User: The target is a type II toxin-antitoxin system VapC family toxin from Synechocystis.

Target sequence: MKLLFDTHIILWYLEGNTNLNRNLIPVIKNPQNKLHASMASLWEVSIKVGLGKLLLDRPFCELKENLKENDFKIIDITFSDTLCNESLPLHHRDPFDRILISQAISRSMTLVSQDSKFKQYPVKILEL

Starting binder: MSEKEEVKELFKELGVSDSLAKFIIYDFFAYYVREKGIDSDKIDSIMIKVLKKAVKKGMTKDEFIYQLKEDEDFIDKVLEEQ

Structure prediction before any mutation:
């Protein structure tokens, strides 16, 4: 499966945080799955770290390499993603979340999140 | 000065230079006007009012985006300020 992970899931996995649903671990470690992280998530993290609102175990400048070490492909935000976002219902105020949804739809990816608000959109969500 | 030019200047003063940051900021205001039942052609004028006050407060781009994201009442609070 082509999987796109939300920001919280990415950080919880990389840091071994117990808030992560443990049933995700065998999914992430399955070599048949293609793991993706959005630049939208990395940018959200950079804002919070720069303002002192988020503390990372490793410095932010190492996040790209940490993702690569764990087989995550970082995807850019394209014009096609922004076009998909414009046509989405406005169920979320947060454009970072809406960008993730748009990318999952436009690129035929399954979204990995523990946030039930994503169920309001025409997006495939990983069932565990 | 047109509203579009005024937005451009206020973005520059706030340190907003990249297309993604502009898109994110516009998306917050698009949601705001739709939620309030305001015509979408008012986005630029509302955004100008809020950006002017953010610049006056000395907010950075990252502080502004953080407040838009984390405080759902941020736009209303800024618009109500004297």
């Amino acid at each position: 499966m082509k999987l796109l992970f939300d920001t919280h899931i990415i950080l919880w996995y990389l840091e071994g945080n117990t808030n992560l649903n443990r049933n995700l671990i065998p999914v992430i470690k399955n070599p048949q799955n293609k793991l993706h992280a959005s630049m939208a998530s990395l940018w959200e993290v950079s804002i919070k770290v720069g303002l002192g609102k988020l503390l990372l175990d490793r410095p932010f400048c190492e996040l790209k390499e940490n993702l690569k070490e764990n087989d995550f492909k970082i995807i850019d935000i394209t014009f096609s993603d922004t076009l998909c976002n414009e046509s989405l219902p406005l169920h979320h105020r947060d454009p970072f979340d809406r960008i993730l949804i748009s990318q999952a739809i436009s690129r035929s990816m399954t979204l990995v999140s523990q946030d039930s608000k994503f169920k309001q959109y025409p997006v495939k969500i990983l069932e565990l | 000065m047109s509203e579009k030019e005024e937005v451009k200047e206020l973005f520059k003063e706030l340190g907003v230079s990249d297309s993604l940051a502009k898109f994110i900021i516009y998306d917050f205001f698009a949601y705001y006007v739709r939620e309030k039942g305001i015509d979408s052609d008012k986005i630029d004028s509302i955004m100008i009012k809020v950006l002017k006050k953010a610049v006056k407060k000395g907010m950075t781009k990252d502080e502004f985006i953080y407040q838009l994201k984390e405080d759902e009442d941020f736009i209303d609070k800024v618009l109500e300020e004297q």

Expert: All structures and binding outcomes here are computed predictions, not measurements.

User: The first mutant carries Phe23Met and Arg34Gln in the binder's second helix. Phe23 packs against the target's Asn85 and Ile99, and Arg34 against its Leu90. What happens?

Expert: It ranks higher and becomes the current lead. Met23 keeps the target's Ile99 and trades Asn85 for Thr82, while Gln34 adds a hydrogen bond to the Leu90 backbone. That bond or methionine's flexible fit may explain the gain, though the two aren't tested separately.

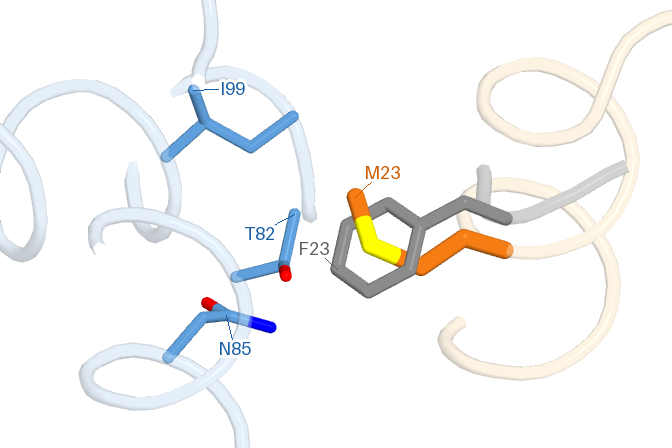
Phe23Met beside the target's Thr82, Asn85 and Ile99, with the old side chain gray, the new one orange and target residues blue. These views use one predicted model apiece and draw its polar contacts as dashes; only those that persist from model to model count as bonds in the text.

User: What about Leu20Ile with Lys69His? Leu20, in the second helix, rests on the target's Trp43 and Ile77. Lys69, in the fourth, forms salt bridges with the target's Glu44 and Asp94, packs against Phe96, lies near Lys48 and has a backbone hydrogen bond to Arg93.

Expert: Computed binding is about the same, so the current lead stays. Ile20 keeps both partners. His69 loses the salt bridges but hydrogen-bonds to Asp94 and retains Phe96 and Arg93. Removing a positive charge near Lys48 may offset the loss.

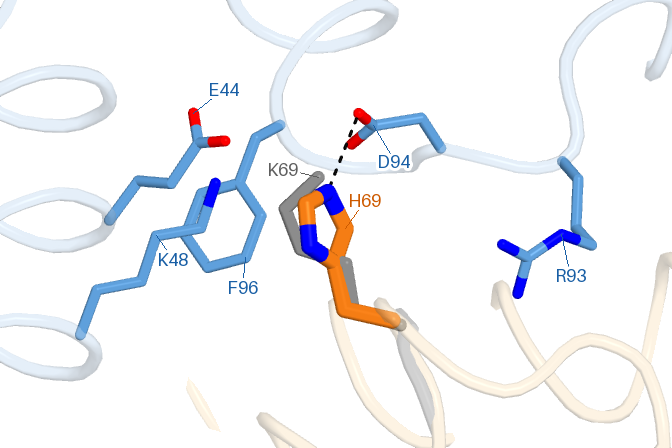
Lys69His among the target's Glu44, Lys48, Arg93, Asp94 and Phe96.

User: Next come Asp27Leu, Phe28Asp, Asp62Leu and Lys69Val. On the target, Asp27 touches Pro95 and forms a salt bridge with Arg98, Phe28 covers Arg93 and Pro95, Asp62 meets Ile47, and Lys69 pairs with Glu44 and Asp94.

Expert: This mutant ranks far lower. Leu27 shifts to the target's Ile99, Leu62 to Leu51, and Val69 only packs against Pro95 and Phe96. Asp28 gains a salt bridge with Arg93, which probably cannot make up for the lost ring and the polar bonds at 27 and 69.

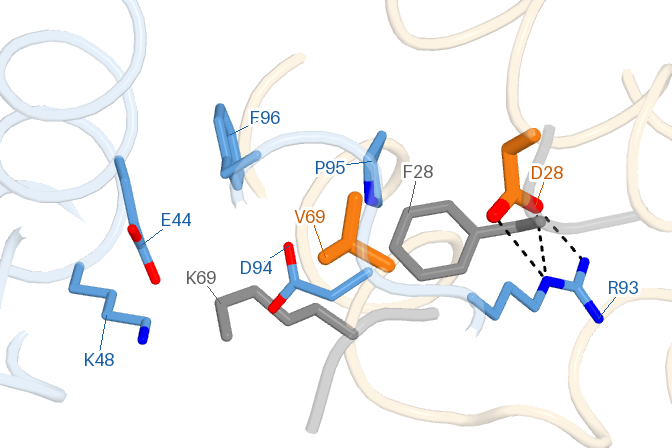
Lys69Val and Phe28Asp near the target's Glu44, Arg93, Asp94, Pro95 and Phe96.

User: How do Met23Tyr and Gln34Trp fare? Met23 sits against the target's Thr82 and Ile99, and Gln34 bonds to its Leu90 backbone.

Expert: Computed binding drops sharply, and no reliable complex is predicted. One or both rings may fit poorly where flexible chains sat, although the starting binder accommodates phenylalanine at 23.

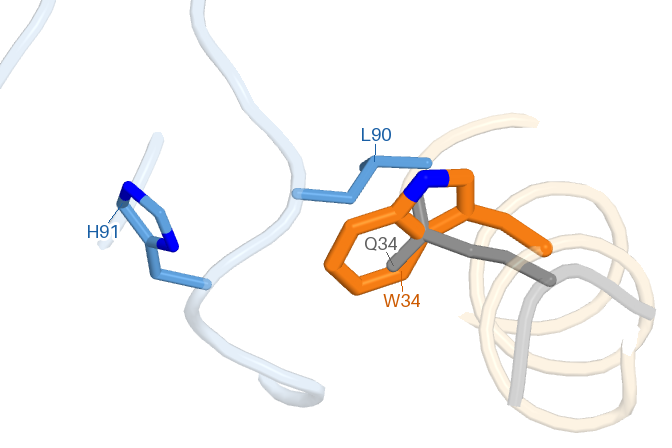
Gln34Trp, laid onto the earlier design's pose, by the target's Leu90 and His91.

User: And Tyr66Gln with Lys69Tyr? In the fourth helix, Tyr66 spreads over the target's Ile47, Lys48, Leu51 and Lys53, while Lys69 pairs with its Glu44 and Asp94.

Expert: The ranking falls a long way. Gln66 touches only Leu51. Tyr69 hydrogen-bonds to Glu44 and packs against Ile47, Lys48 and Phe96, but leaves Asp94. Losing the broad ring at 66 and the link to Asp94 could both contribute.

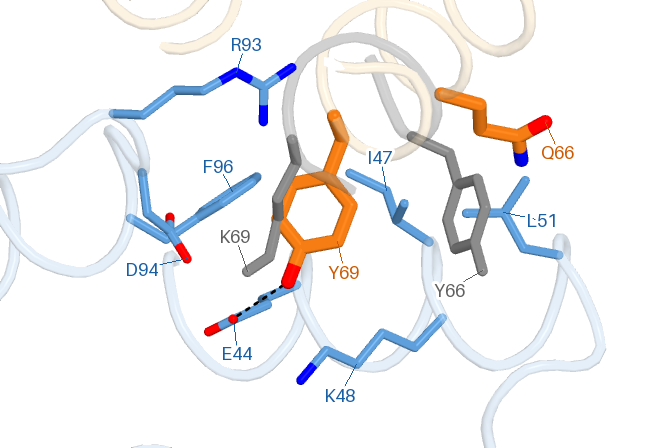
Lys69Tyr and Tyr66Gln with the target's Glu44, Ile47, Lys48, Leu51 and Asp94.

User: Suppose the substitutions are Glu70Ala and Glu72Lys. Glu70 forms a salt bridge with the target's Lys48, and Glu72, in the following loop, lies against its Arg93.

Expert: Computed binding goes far down, with no dependable placement of the binder. Charge is a plausible cause: alanine cannot pair with Lys48, and lysine would put a positive charge beside Arg93.

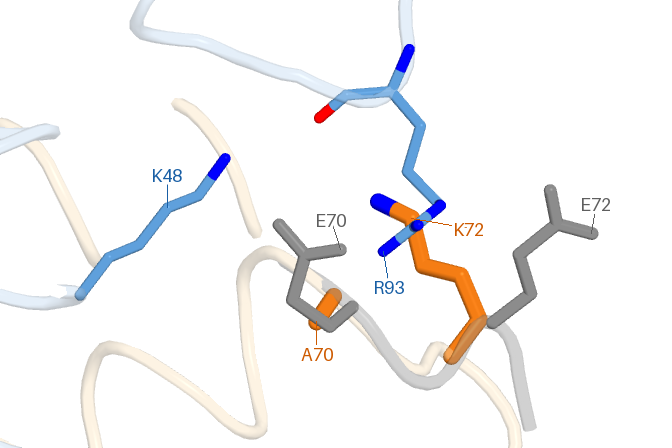
Glu70Ala and Glu72Lys, laid onto the earlier design's pose, by the target's Lys48 and Arg93.

User: What do Asp27Gln and Lys69Gln do? Asp27 has its salt bridge to the target's Arg98, and Lys69 has those to Glu44 and Asp94.

Expert: The ranking is essentially unchanged, and the current lead stands. Gln27 hydrogen-bonds to Arg98, and Gln69 to Glu44 and Asp94. Neutral polar groups apparently can replace these charges when they reach the same partners.

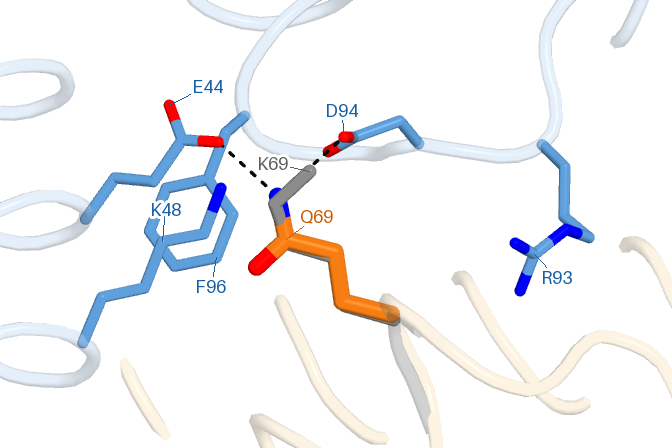
Lys69Gln among the target's Glu44, Lys48, Arg93, Asp94 and Phe96.

User: Consider Leu20Val, Ala21Ser, Phe28Tyr and Asp71Ala. Leu20 and Ala21 both touch the target's Trp43, with Leu20 also on Ile77. Phe28 covers its Arg93 and Pro95, and Asp71 only grazes Arg93.

Expert: This one ranks lower. All four new residues keep the same partners, so the contacts explain little. A smaller side chain at 20 or a polar one at 21 might suit the nonpolar face of Trp43 less well.

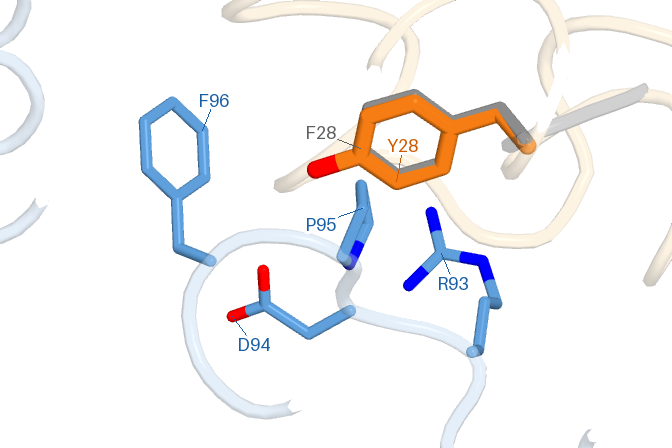
Phe28Tyr by the target's Arg93, Asp94, Pro95 and Phe96.

User: What comes of Phe28Trp and Glu72Tyr? Both original residues lie against the target's Arg93, and Phe28 also touches Pro95.

Expert: Computed binding goes down. Trp28 adds a hydrogen bond to the Arg93 backbone and reaches the target's Phe96, while Tyr72 stays on Arg93. However, the binder's Lys69 stops packing against Asp94. Crowding, or losing the negative charge near Arg93, may outweigh the new contacts.

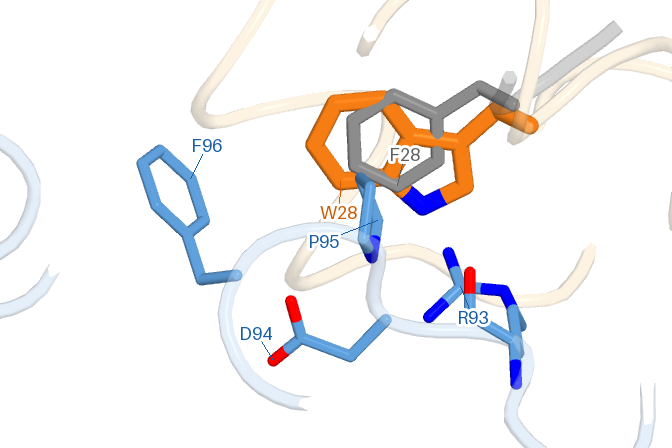
Phe28Trp by the target's Arg93, Asp94, Pro95 and Phe96.

User: Another mutant combines Asp27Thr, Phe28Val, Tyr66Glu and Asp71His. On the target, Asp27 pairs with Arg98, Phe28 covers Arg93 and Pro95, Tyr66 spans Ile47, Lys48, Leu51 and Lys53, and Asp71 brushes Arg93. Where does it rank?

Expert: Far lower, and the prediction gives no trustworthy arrangement. Removing two aromatic rings and a salt bridge probably undermines both contacting helices at once.

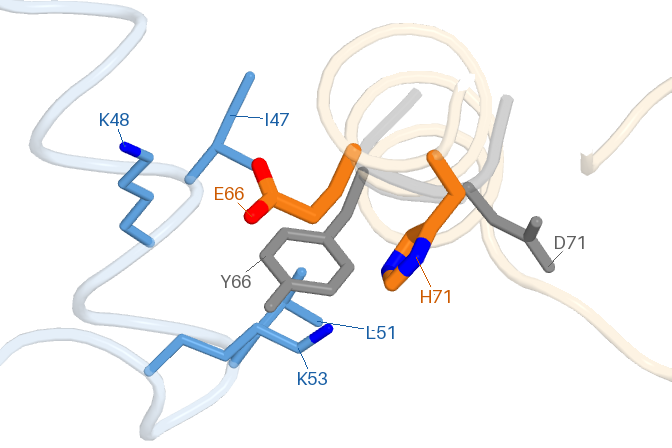
Tyr66Glu and Asp71His, with the target's Ile47, Lys48, Leu51 and Lys53.

User: Now take Leu20Ile, Ile24Val, Asp27Glu and Lys69His. On the target, Leu20 touches Trp43 and Ile77, and Ile24 touches Trp43, Pro95, Phe96 and Ile99. Asp27 pairs with Arg98, and Lys69 with Glu44 and Asp94.

Expert: Computed binding goes up, making this the current lead. Ile20 keeps its partners, Val24 retains only Trp43 and Pro95, and His69 hydrogen-bonds to Asp94. The longer Glu27 keeps the Arg98 salt bridge and adds a hydrogen bond to the target's Asn85. Since Leu20Ile and Lys69His together were neutral earlier, the gain likely involves Glu27, Val24 or both.

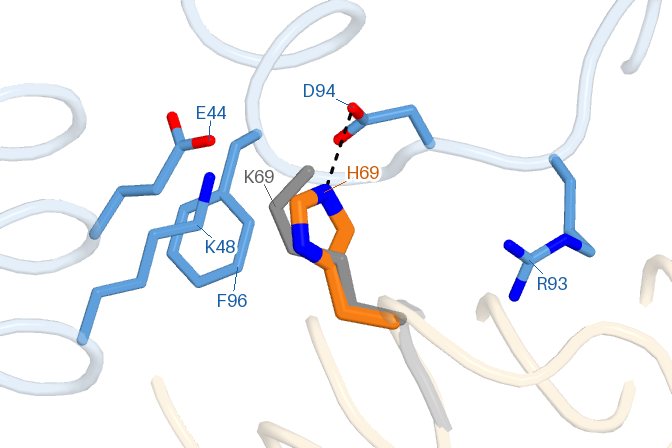
Lys69His with the target's Glu44, Lys48, Arg93, Asp94 and Phe96.

User: What about Glu27Phe and Gln34Met? Glu27 bonds to the target's Asn85 and Arg98, and Gln34 to its Leu90 backbone.

Expert: The mutant ranks much lower. Phe27 packs against the target's Leu90 and Pro95, and Met34 against Leu90, but the polar bonds are gone. Nonpolar contact seems a poor replacement for them here.

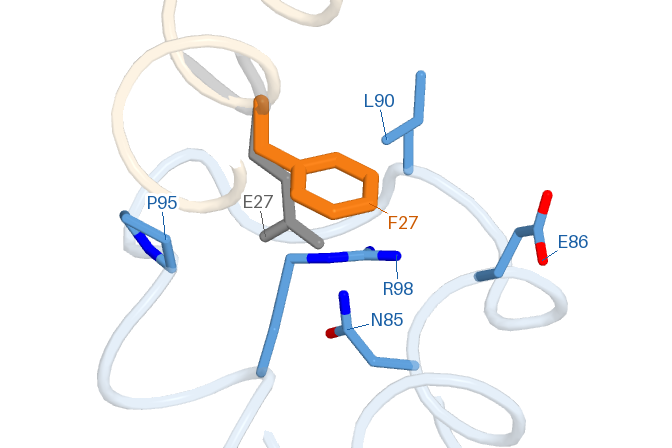
Glu27Phe near the target's Asn85, Leu90, Pro95 and Arg98.

User: How about Ile65Val and Tyr66Arg? Ile65, in the fourth helix, fits against the target's Trp43, Ile47 and Phe96. Tyr66 covers its Ile47, Lys48, Leu51 and Lys53.

Expert: Computed binding falls steeply, leaving no convincing model of the complex. Valine may underfill the hydrophobic patch, and arginine would bring a positive charge toward two target lysines.

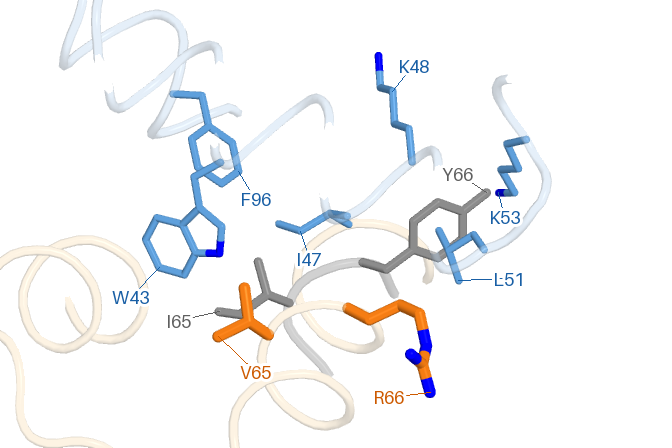
Tyr66Arg and Ile65Val by the target's Trp43, Ile47, Lys48, Leu51, Lys53 and Phe96.

User: Here are Met23His, Phe28Gln, Glu63Arg and Ile65Thr. On the target, Met23 touches Thr82, Asn85 and Ile99, Phe28 touches Pro95, Glu63 skims Leu51, and Ile65 meets Trp43, Ile47 and Phe96. What is predicted?

Expert: A far lower ranking, with the binder's position left uncertain. Three nonpolar contact residues turn polar together, which probably weakens the hydrophobic packing, though no single one can be blamed.

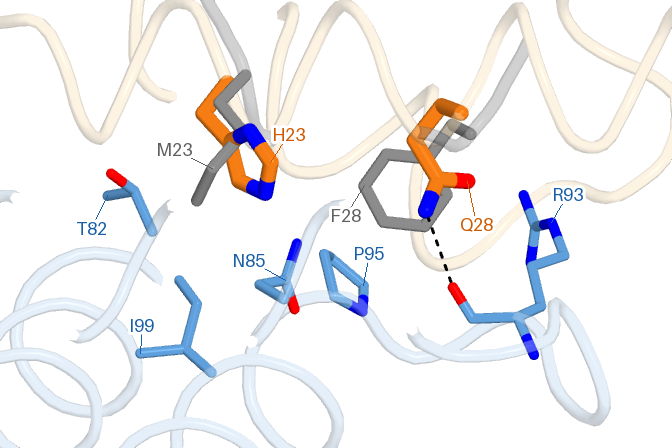
Met23His and Phe28Gln near the target's Thr82, Asn85, Arg93, Pro95 and Ile99.

User: And Ala21Val with Val24Leu? Both original residues rest on the target's Trp43, and Val24 also on Pro95.

Expert: Computed binding goes down. Val21 still touches Trp43, and Leu24 keeps its partners while adding the target's Phe96. The contacts show no clear cause, though extra bulk may keep the helix from settling closely on Trp43.

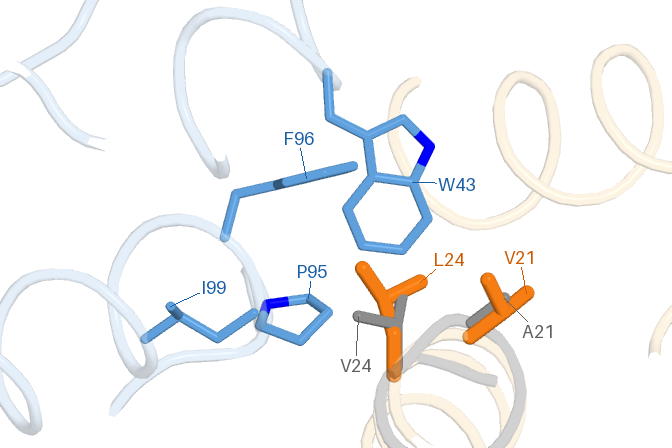
Val24Leu and Ala21Val by the target's Trp43, Pro95, Phe96 and Ile99.

User: What happens with Phe28Tyr and Ala30Glu? Phe28 packs against the target's Pro95, and Ala30 has only marginal contact with its Leu90.

Expert: This mutant ranks higher and takes over as the current lead. Tyr28 covers both Pro95 and the target's Arg93, while Glu30 remains marginal. The binder's Glu27 gains packing against Leu90 and Arg98, although its His69 loses Glu44 and the hydrogen bond to Asp94. Better packing may explain the rise, but Phe28Tyr also appeared in a lower-ranking mutant and is never tested alone.

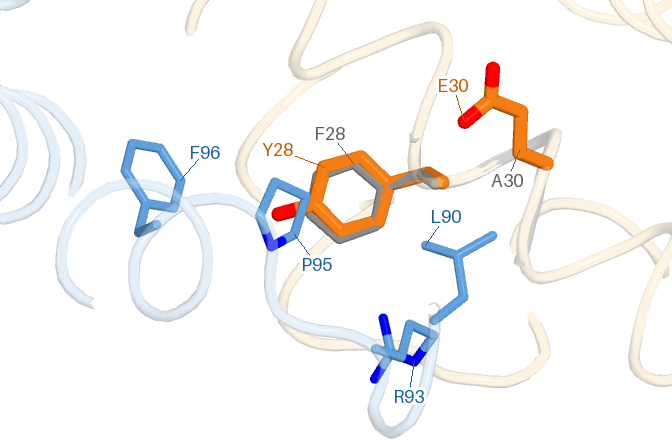
Phe28Tyr and Ala30Glu with the target's Leu90, Arg93, Pro95 and Phe96.

User: Next are Ile20Lys and His69Tyr. Ile20 lies on the target's Trp43 and Ile77. His69 touches its Asp94 and has a backbone hydrogen bond to Arg93.

Expert: Computed binding goes down by a wide margin. Lys20 keeps both partners but puts a charge on a nonpolar patch. Tyr69 hydrogen-bonds to the target's Glu44 and Lys48 yet leaves Asp94, and the binder's Glu70 loses its salt bridge to Lys48. Either substitution could be costly.

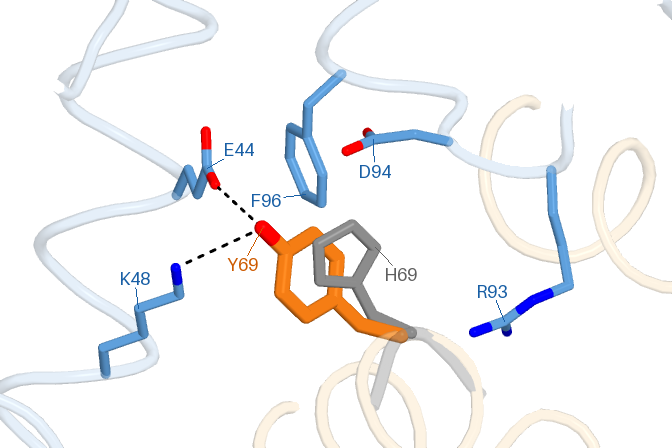
His69Tyr among the target's Glu44, Lys48, Arg93, Asp94 and Phe96.

User: What of Asp41Ser and His69Lys? Asp41, in the third helix, has no consistent contact with the target, and His69 sits against the target's Asp94 and Arg93.

Expert: The mutant ranks lower. Lys69 regains salt bridges with the target's Glu44 and Asp94, and Ser41 makes no steady contact. The interface doesn't explain the drop, which might instead reflect an effect of Ser41 on the binder's fold or charge.

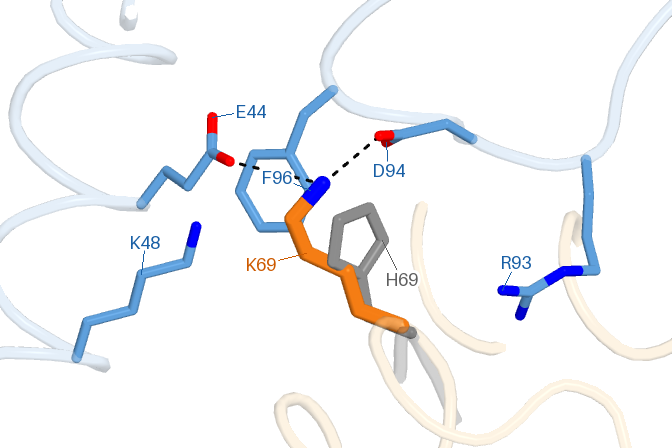
His69Lys among the target's Glu44, Lys48, Arg93, Asp94 and Phe96.

User: How do Glu27Val and Tyr31Glu turn out? Glu27 bonds to the target's Asn85 and Arg98, and Tyr31, a helical turn along, packs against its His92 and Arg93.

Expert: Computed binding is far lower, and no credible complex emerges. Valine cannot make those polar bonds, and glutamate lacks the ring that covered the target's loop, so both losses may matter.

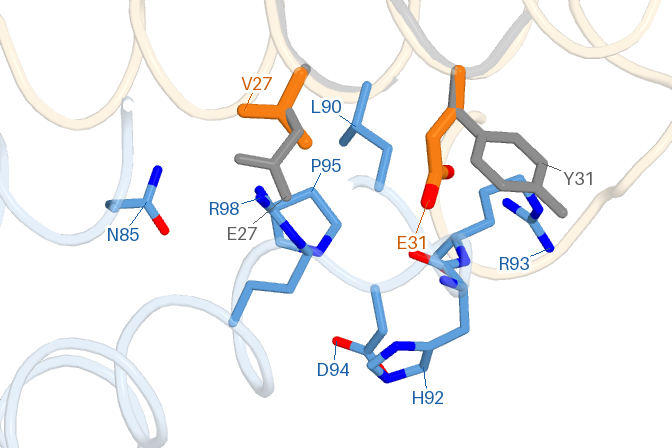
Glu27Val and Tyr31Glu, laid onto the earlier design's pose, near the target's Asn85, His92, Arg93 and Arg98.

User: Which design is best overall, and what does this target want from a binder?

Expert: The best carries Leu20Ile, Phe23Met, Ile24Val, Asp27Glu, Phe28Tyr, Ala30Glu, Arg34Gln and Lys69His. It ranks far higher than the starting binder, and its interface is predicted with confidence.

Final binder: MSEKEEVKELFKELGVSDSIAKMVIYEYFEYYVQEKGIDSDKIDSIMIKVLKKAVKKGMTKDEFIYQLHEDEDFIDKVLEEQ

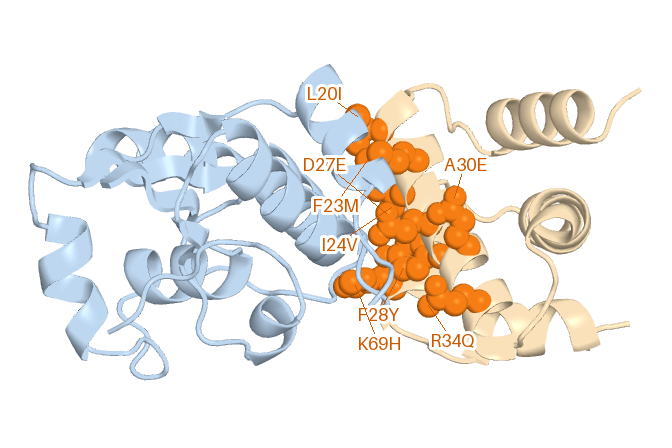
The whole final complex, with the target pale blue, the binder pale orange and side chains that differ from the start as orange spheres.

The predictions favor two helices with closely fitted nonpolar side chains: the binder's Ile20, Ala21 and Val24 on the target's Trp43, Met23 on Thr82 and Ile99, and Ile65 on Ile47 and Phe96. They favor aromatic rings at binder positions 28 and 31 over the target's loop around Arg93, and at 66 across Ile47, Lys48, Leu51 and Lys53.

The favored polar residues are the binder's Glu27 for the target's Asn85 and Arg98, Gln34 for the Leu90 backbone, and Glu70 and Glu72 beside Lys48 and Arg93. Position 69 suits a polar side chain that reaches Asp94, with histidine in the best design and lysine or glutamine tolerated earlier.

Because substitutions always come in groups, the cautions are inferences. The predictions argue against nonpolar residues at 27, valine or tyrosine at 69, extra bulk at 21 and 24, polar or charged residues on the hydrophobic patches, positive charges at 66 or 72, and removing the rings at 28, 31 and 66.